Designing a nanobody against a bacterial DUF2171 protein

The target, a bacterial DUF2171 domain-containing protein: MFDPSHVEIGDQTYLEEGGDPFGAVRGVRGEALVVWIQNAGDFEVPFGAVRSAHDHKVVLDPDRIDDALRDAIAHAEDALLSPREEIE

The starting nanobody: EVQLQASGGGLVQAGGSLRLSCAASGRTDGDYPTAWFRQAPGKEREFVTAISSSGSSTSYTDSVKGRFTISRDNAKNTVYLEMNSLKPEDTAVYYCATRVLDVDYEYLDFEFKIYWGQGTQVTVSS

Folding the sequences together gives this model.
């Protein structure tokens, strides 16, 4: 029952409720969200991969995203929070 | 723009306890991870602990595990660091930091930016 009209540009994206955001919605293209990930670029996320969207948060179903997106999410979260990276 | 205010530092004897606070103000409508770092004299700033936006996931550097506890109260937009069994080696200026999505809607430029609080001094005497 995903309704894309409830998603706004800038809504942050998550793999689980209560986790940290890995990226954000940059737009909607056809029947997919365009999701931006820092240092990885844009990914198209089919509406069928959205578990929920509310309160400016979009939660994806990790079993319904492709391998390229899954890999980008895994590296982006660590890189943005890592104590080993320069923090400015 | 987010402003962070770290507080709760002070002078304490070895074995003592302190509770640091990192209060956020400004744009607090997103979920953001928050971390504590510390810098001792003559040393580089080092990671201490981090907490996820919801508070459900935490991490700690090895030297503080079992002695420090990070928590958050999102109703107050505040992250806490409970420091127990303090040692002289914990003496440092402690800084909190958070990561916030910054959006330029005119050009759709997106960036996660890191905001730092002012430091709060913790001094542990032997």
């Amino acid at each position: 029952m995903f309704d894309p009209s409830h998603v706004e540009i800038g809504d942050q994206t998550y793999l689980e409720e209560g986790g940290d955001p890995f990226g954000a919605v940059r737009g909607v293209r056809g029947e997919a969200l365009v999701v931006w990930i820092q240092n990885a670029g844009d990914f198209e996320v089919p509406f069928g991969a959205v578990r929920s969207a509310h309160d400016h948060k979009v939660v994806l179903d990790p079993d319904r995203i492709d391998d390229a997106l899954r890999d980008a999410i895994a590296h982006a979260e660590d890189a943005l929070l890592s104590p080993r990276e320069e923090i400015e | 723009e987010v402003q962070l205010q770290a507080s709760g530092g002070g002078l304490v004897q070895a074995g003592g306890s302190l509770r640091l606070s990192c209060a956020a103000s400004g744009r607090t409508d997103g979920d953001y991870p928050t971390a504590w770092f510390r810098q001792a004299p003559g040393k580089e700033r080092e990671f201490v602990t981090a907490i996820s936006s919801s508070g459900s996931s935490t991490s700690y550097t090895d030297s503080v595990k079992g002695r420090f506890t990070i928590s958050r109260d999102n109703a107050k937009n505040t992250v806490y660091l409970e420091m127990n069994s303090l040692k002289p080696e914990d003496t440092a200026v402690y800084y909190c930091a958070t990561r916030v999505l910054d959006v330029d809607y005119e050009y759709l430029d997106f960036e996660f930016k890191i905001y730092w609080g002012q430091g709060t001094q913790v001094t542990v005497s032997s």

The binder's CDR3 loop lies across the target's strands around Ala24 and Trp36. CDR2 meets the target loop holding Gly18 and Asp20, while CDR1 reaches target Tyr14, Asp20 and Lys57. Residues are numbered sequentially along each chain, not by an antibody scheme. All structures and binding effects here are computed, and none is measured. Each step mutates the binder's best version so far, called the current lead.

1. Ser54 to Trp in CDR2 comes with Phe112 to Tyr in CDR3. The serine hydrogen-bonds to the target's Gly18 backbone, and the phenylalanine rests on target Pro21 to Gly23, Trp36 and Gln38. Is binding better or worse than at the start? Result: better, by prediction, and this becomes the current lead. Trp54 spreads over target Tyr14, Glu17, Gly18 and Lys57, while Tyr112 adds hydrogen bonds to target Gln12 and the Gly23 backbone. Either the extra buried surface or the new bonds could be responsible.

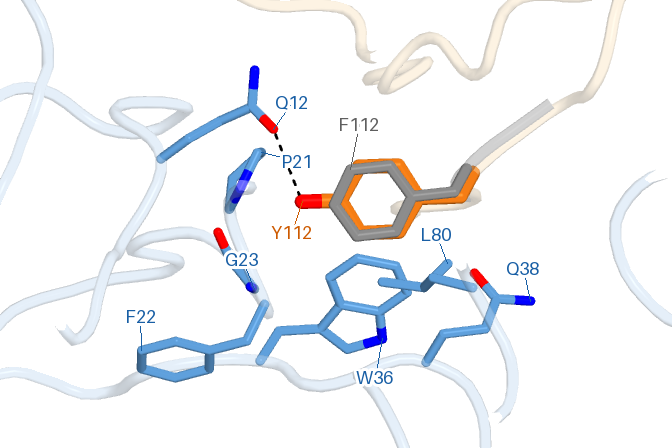
Phe112 to Tyr near target Gln12, Gly23, Trp36 and Gln38, with the old side chain gray, the new one orange and target residues blue. In every panel, a dashed line is a polar contact in that particular model; the description keeps to bonds found in a majority of the models.

2. Ser56, hydrogen-bonded to the target's Gly18 backbone, changes to Pro. Phe110, which covers target Ile9, Gly10, Ala24 to Arg26 and Trp36, changes to Leu. Is this a better, worse or equivalent binder? Result: a worse binder in the model. Pro56 makes no lasting contact, and Leu110 keeps only target Arg26 and Trp36. Leucine probably underfills this broad patch, though the proline may share the blame.

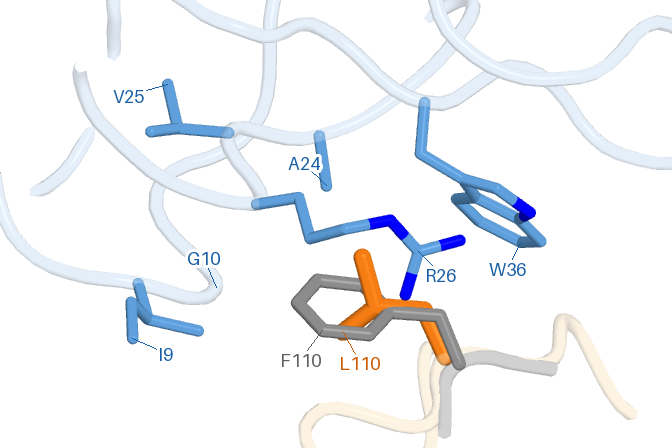
Phe110 to Leu near target Ile9, Ala24, Arg26 and Trp36.

3. Ser52 in CDR2 hydrogen-bonds to the target's Gly18 backbone and lies against Gly19. Which binds more strongly, Ser52 to Asn or the current lead? Result: the current lead, by a wide predicted margin. Asn52 keeps the hydrogen bond but loses target Gly19, and binder Pro33 leaves target Asp20. The fit against this loop seems too close for a larger side chain.

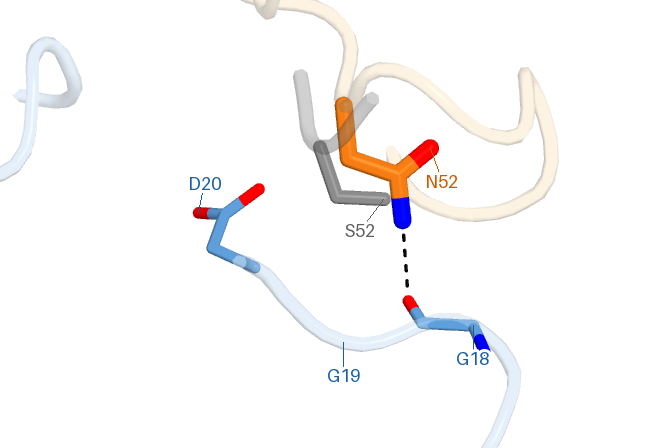
Ser52 to Asn beside target Gly18, Gly19 and Asp20.

4. Ser52 to Lys, Phe110 to Gln and Tyr112 to Ile alter the serine at the target's Gly18 loop and both aromatic rings flanking target Trp36. Do they improve binding, or are they a liability? Result: a severe predicted liability. The model cannot place the binder reliably, so there are no new contacts to interpret. Crowding the loop and removing the rings are both plausible causes.

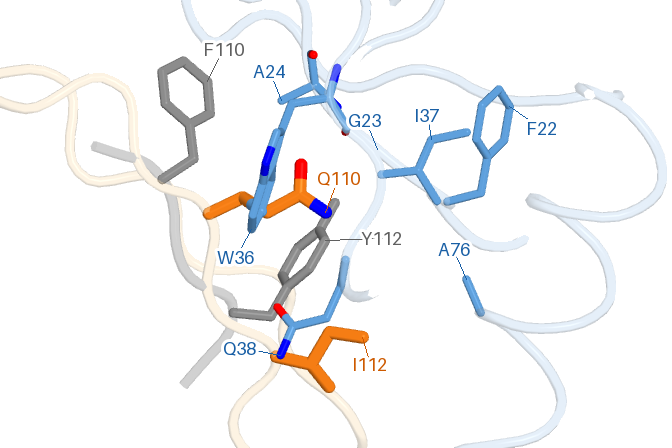
Phe110 to Gln and Tyr112 to Ile, with target Phe22, Ala24, Trp36 and Gln38.

5. Consider Asp31 to Tyr in CDR1, where the aspartate forms a salt bridge with target Lys57 and a hydrogen bond with target Tyr14. Does it raise, lower or preserve binding? Result: it lowers predicted binding. Tyr31 finds no stable partner. The likely cost is the negative charge that complements the lysine, which a neutral ring cannot supply.

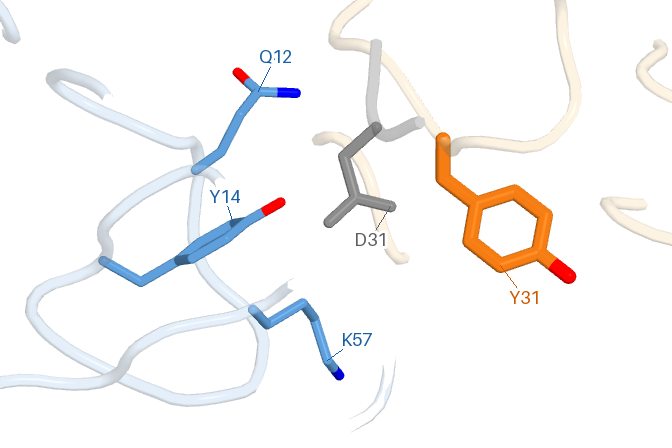
Asp31 to Tyr near target Gln12, Tyr14 and Lys57.

6. Ser56 to Gly removes a side chain at the target's Gly18 backbone, and Tyr112 to Phe removes the hydroxyl near target Gln12 and Gly23. Is complex formation favored or disfavored? Result: neither; the prediction is about level, and the current lead stays. Gly56 only grazes target Gly18, while Phe112 trades side-chain hydrogen bonds for packing on target Pro21 and Phe22. Unless the effects cancel, neither hydroxyl matters much, which points to Trp54 as the main gain in step 1.

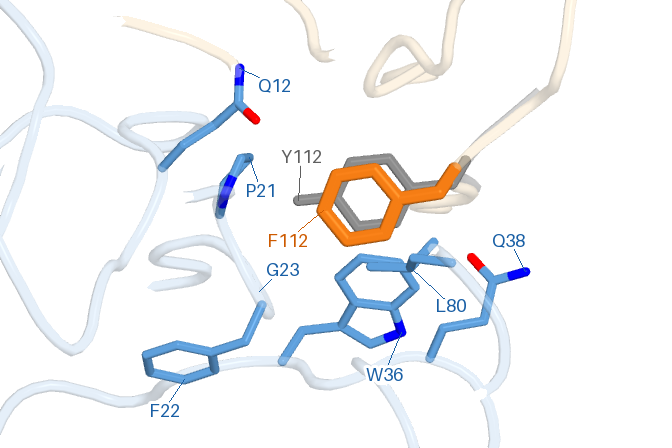
Tyr112 to Phe among target Gln12, Pro21, Phe22, Gly23 and Trp36.

7. Arg99 in CDR3 hydrogen-bonds to the target's Pro21 backbone and leans on Leu80. Does Arg99 to Tyr leave binding better or worse? Result: far worse, as computed. Tyr99 touches target Leu80 and Pro83 but loses the hydrogen bond, and the salt bridge from binder Asp31 to target Lys57 also disappears. Arginine's flexible reach and hydrogen-bond donors seem hard to replace with a rigid ring.

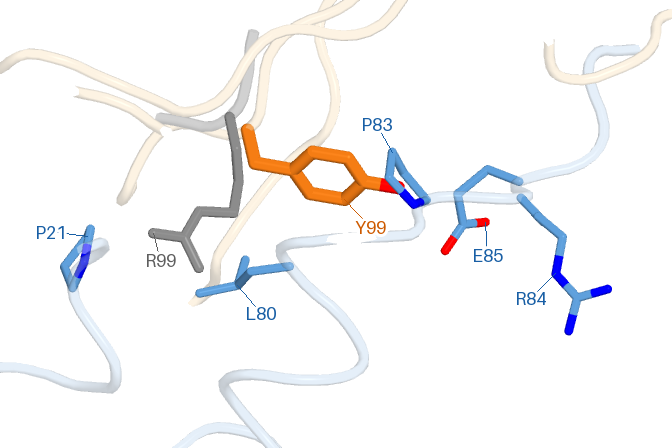
Arg99 to Tyr near target Pro21, Leu80 and Pro83.

8. Ala35 to Arg, Trp54 to Tyr and Val103 to Asn come together. Ala35 has no regular partner, Trp54 covers target Tyr14, Glu17, Gly18 and Lys57, and Val103 brushes target Gly10. Is the variant better, worse or equivalent? Result: a much worse predicted binder. Arg35 gains a salt bridge with target Asp20 and touches Leu81, but Tyr54 keeps only target Lys57 and Asn103 has no lasting contact. Binder Phe110 also loses part of its patch. The lost packing probably outweighs the new charge pair.

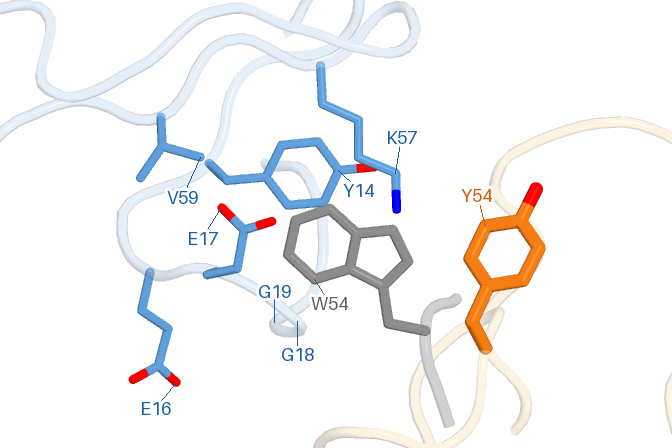
Trp54 to Tyr near target Tyr14, Glu17, Gly18 and Lys57.

9. Pro33 to Gln in CDR1 joins Ser56 to Gly and Ser57 to Gln in CDR2. Pro33 rests on target Asp20, Ser56 bonds to the target's Gly18 backbone, and Ser57 skims that glycine. Which binds more strongly, variant or current lead? Result: the variant is predicted stronger and becomes the current lead. Gln33 reaches target Leu80 and Leu81, hydrogen-bonding to the Leu81 backbone and Ser82. Gln57 bonds to target Glu16, and both Gly56 and Gln57 pair backbone to backbone with target Gly18. Long polar side chains seem to suit these loops, though no single mutation can take the credit.

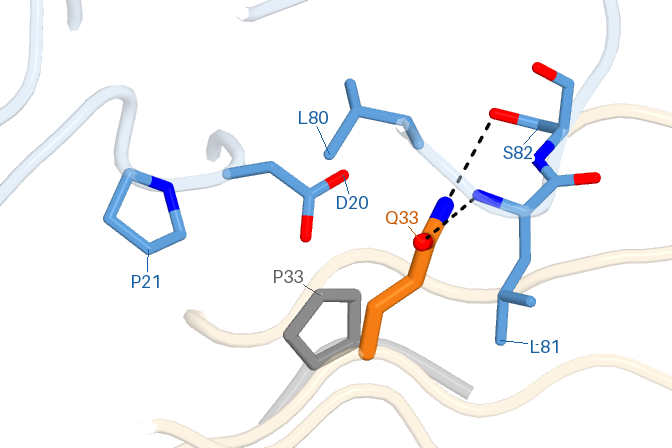
Pro33 to Gln near target Asp20, Leu80, Leu81 and Ser82.

10. Ser53 in CDR2 hydrogen-bonds to the target's Gly19 backbone and, through its own backbone, to target Asp20. Is Ser53 to Ala an improvement or a liability? Result: it improves predicted binding and is carried into the current lead. Ala53 keeps only the bond to target Asp20, so the contacts do not explain the gain. Possibly the hydroxyl costs more to strip of water than its bond repays.

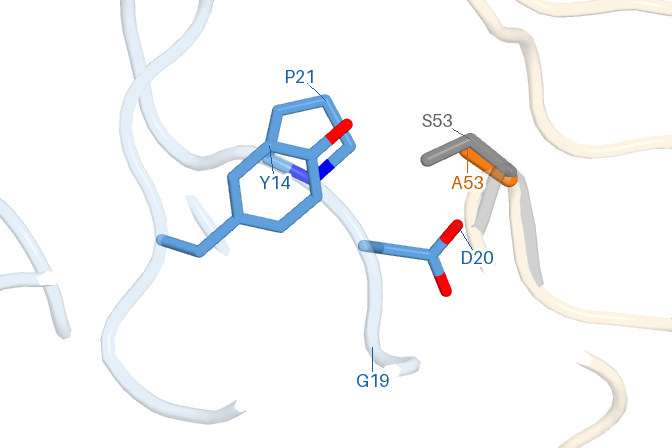
Ser53 to Ala beside target Gly19, Asp20 and Pro21.

11. Consider Ala35 to Tyr, Thr98 to Tyr and Phe110 to Trp. Ala35 now sits against target Leu81, Thr98 just reaches it, and Phe110 spans the patch from target Ile9 to Trp36. Is binding raised, lowered or preserved? Result: sharply lowered in the model. Neither tyrosine settles against the target, Trp110 loses target Val25, and binder Gln33 loses target Leu81 and Ser82. Added bulk may push that target loop away.

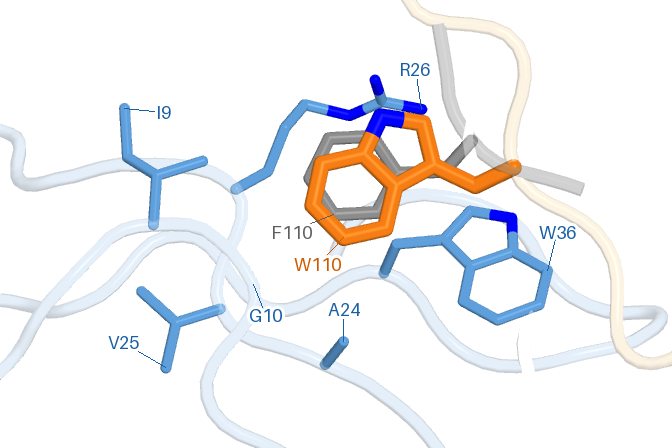
Phe110 to Trp near target Ile9, Ala24, Val25 and Trp36.

12. Asp29 in CDR1, which has no steady partner, changes to Arg. Gln57, which bonds to target Glu16 and touches Gly18, changes to His. Is complex formation favored or disfavored? Result: neither, by prediction, so the current lead stays. Arg29 forms salt bridges with target Glu8 and Asp11, and His57 retains the bond to target Glu16. Exposed salt bridges often add little, perhaps because water serves those charges about as well.

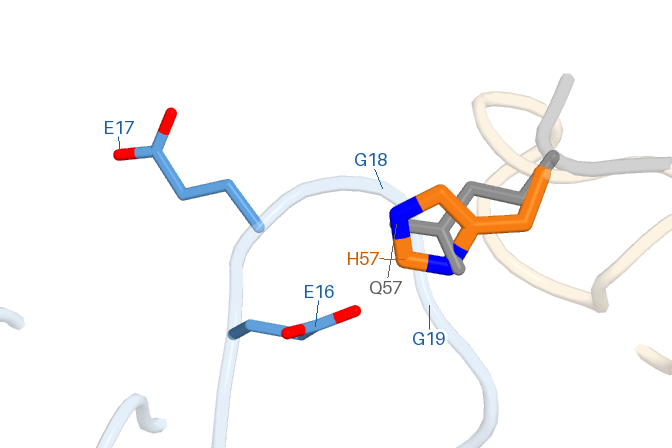
Gln57 to His beside target Glu16, Gly18 and Gly19.

13. Ser52 to Gly removes the side chain fitted against target Gly18 and Gly19. With it come Ser59 to Leu and Thr98 to Ile, at positions that graze target Ser82 and Leu81, respectively. Is binding better or worse? Result: predicted to be worse. Gly52 loses the hydrogen bond, binder Gln57 lets go of target Glu16, and Leu59 and Ile98 remain marginal. Alongside step 3, this suggests that position 52 needs a side chain both small and polar.

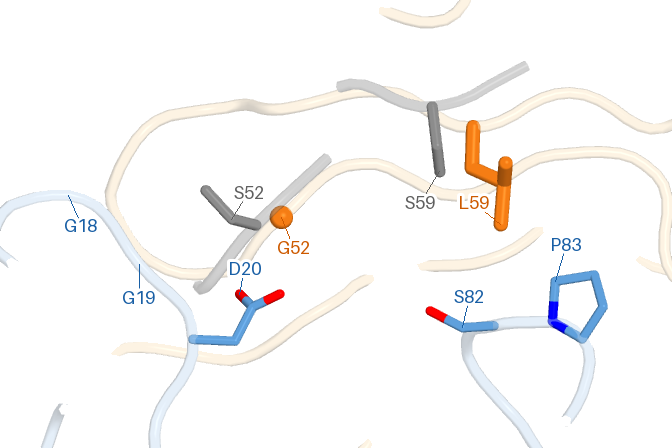
Ser52 to Gly and Ser59 to Leu, with target Gly18, Gly19, Ser82 and Pro83.

14. Evaluate Asp29 to His, Arg99 to Met and Phe110 to Leu. Asp29 is free, Arg99 now bonds to the target's Ala79 backbone and lies along Leu80 and Leu81, and Phe110 covers the strands around target Ala24. Is this a better, worse or equivalent binder? Result: far worse in the prediction, with no dependable binding position. Weakening two CDR3 anchors at once is the likely cause, consistent with steps 2 and 7.

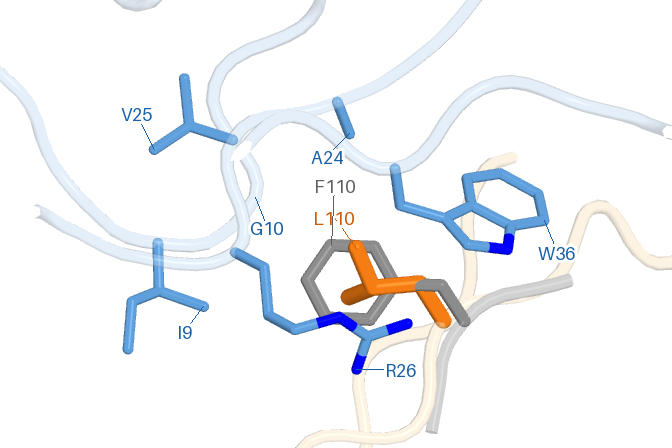
Phe110 to Leu, with target Ile9, Gly10, Val25 and Trp36.

15. Trp54 now covers target Tyr14, Glu17, Gly18, Lys57 and Val59, and its backbone bonds to target Gly19. Which binds more strongly, Trp54 to His or the current lead? Result: the current lead is predicted much stronger. His54 hydrogen-bonds to target Lys57 and touches Gly18 but loses the rest. The smaller ring apparently cannot span this surface.

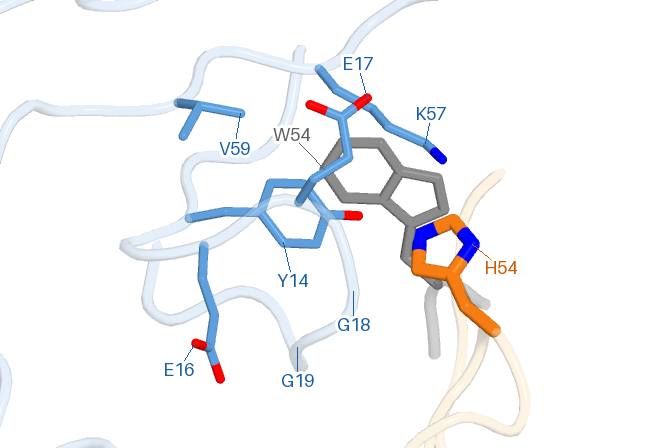
Trp54 to His near target Tyr14, Glu17, Lys57 and Val59.

16. Trp54 to Ser restores the starting residue where the ring lies across target Tyr14 and Lys57. Does it improve binding, or is it a liability? Result: a large computed liability. Ser54 turns to target Gly19 and hydrogen-bonds to Asp20, abandoning the tryptophan's patch. This lone mutation supports the view that polar bonds here cannot replace broad packing.

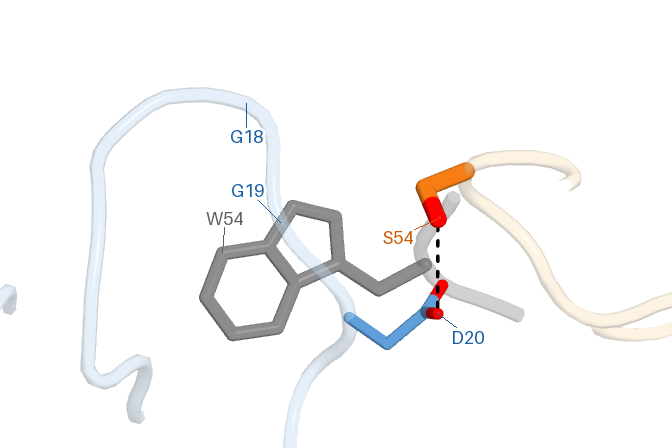
Trp54 to Ser by target Gly18, Gly19 and Asp20, with the old binder laid onto the new pose.

17. Consider Gln33 to Pro together with Trp54 to Ser. The glutamine links target Asp20 to the Leu80 to Ser82 stretch, and the tryptophan covers target Tyr14 and its neighbors. Do they raise, lower or preserve binding? Result: they greatly lower predicted binding. Pro33 touches only target Asp20, and Ser54 merely bonds to the target's Gly18 backbone. Losing Trp54 is already very costly alone, so the proline's share is unclear.

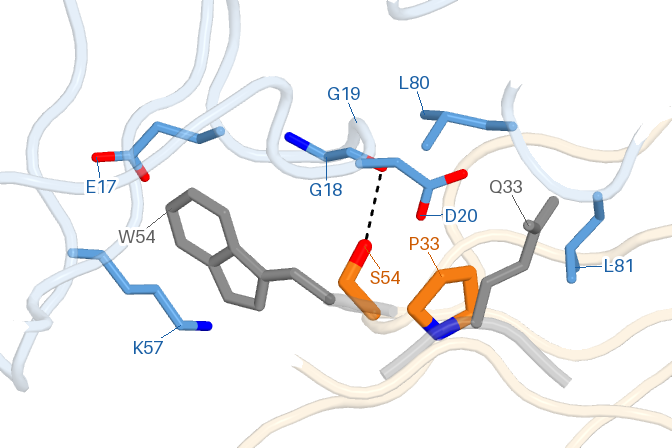
Trp54 to Ser and Gln33 to Pro, with target Gly18, Asp20, Lys57 and Leu81.

18. Gln33 to Met replaces the amide bonded to the target's Leu81 backbone and Ser82 with a nonpolar chain of similar length. Is complex formation favored or disfavored? Result: disfavored in the model. Met33 still touches target Asp20 and Leu81 but makes neither hydrogen bond, and binder Arg99 loses target Ala79. Length alone seems insufficient, and the amide probably holds this loop in place.

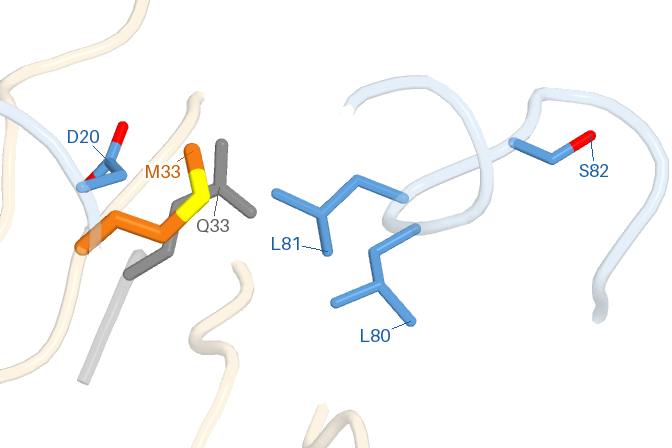
Gln33 to Met near target Asp20, Leu80, Leu81 and Ser82.

The best design is the lead from step 10, predicted to bind far better than the start and with a confidently modelled interface. It carries Pro33 to Gln, Ser53 to Ala, Ser54 to Trp, Ser56 to Gly, Ser57 to Gln and Phe112 to Tyr.

Its sequence: EVQLQASGGGLVQAGGSLRLSCAASGRTDGDYQTAWFRQAPGKEREFVTAISAWGGQTSYTDSVKGRFTISRDNAKNTVYLEMNSLKPEDTAVYYCATRVLDVDYEYLDFEYKIYWGQGTQVTVSS

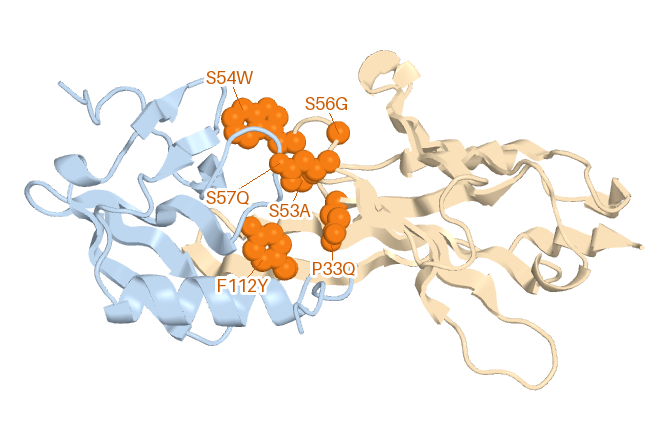
The final complex, with the target pale blue, the binder pale orange and side chains that differ from the start as orange spheres.

The predictions favor a binder with broad aromatic packing and well-placed polar anchors. In CDR2, they favor tryptophan at 54 over target Tyr14, Lys57 and Val59, with serine at 52 and alanine at 53 against the target's Gly18 to Asp20 loop. Glycine or serine appears acceptable at binder position 56, and glutamine or histidine at 57 reaches target Glu16. In CDR1, they favor aspartate at 31 for target Lys57 and glutamine at 33 for target Leu81 and Ser82. In CDR3, they favor arginine at 99 along target Ala79 to Leu81, with phenylalanine at 110 and tyrosine or phenylalanine at 112 around target Trp36, although these rings are changed only in combinations.

They argue against shrinking binder Trp54, resizing Ser52, and removing the polar groups at 31, 33 or 99. Bulk at binder position 35 is also suspect, though never tested alone, and extra salt bridges bring no evident predicted gain.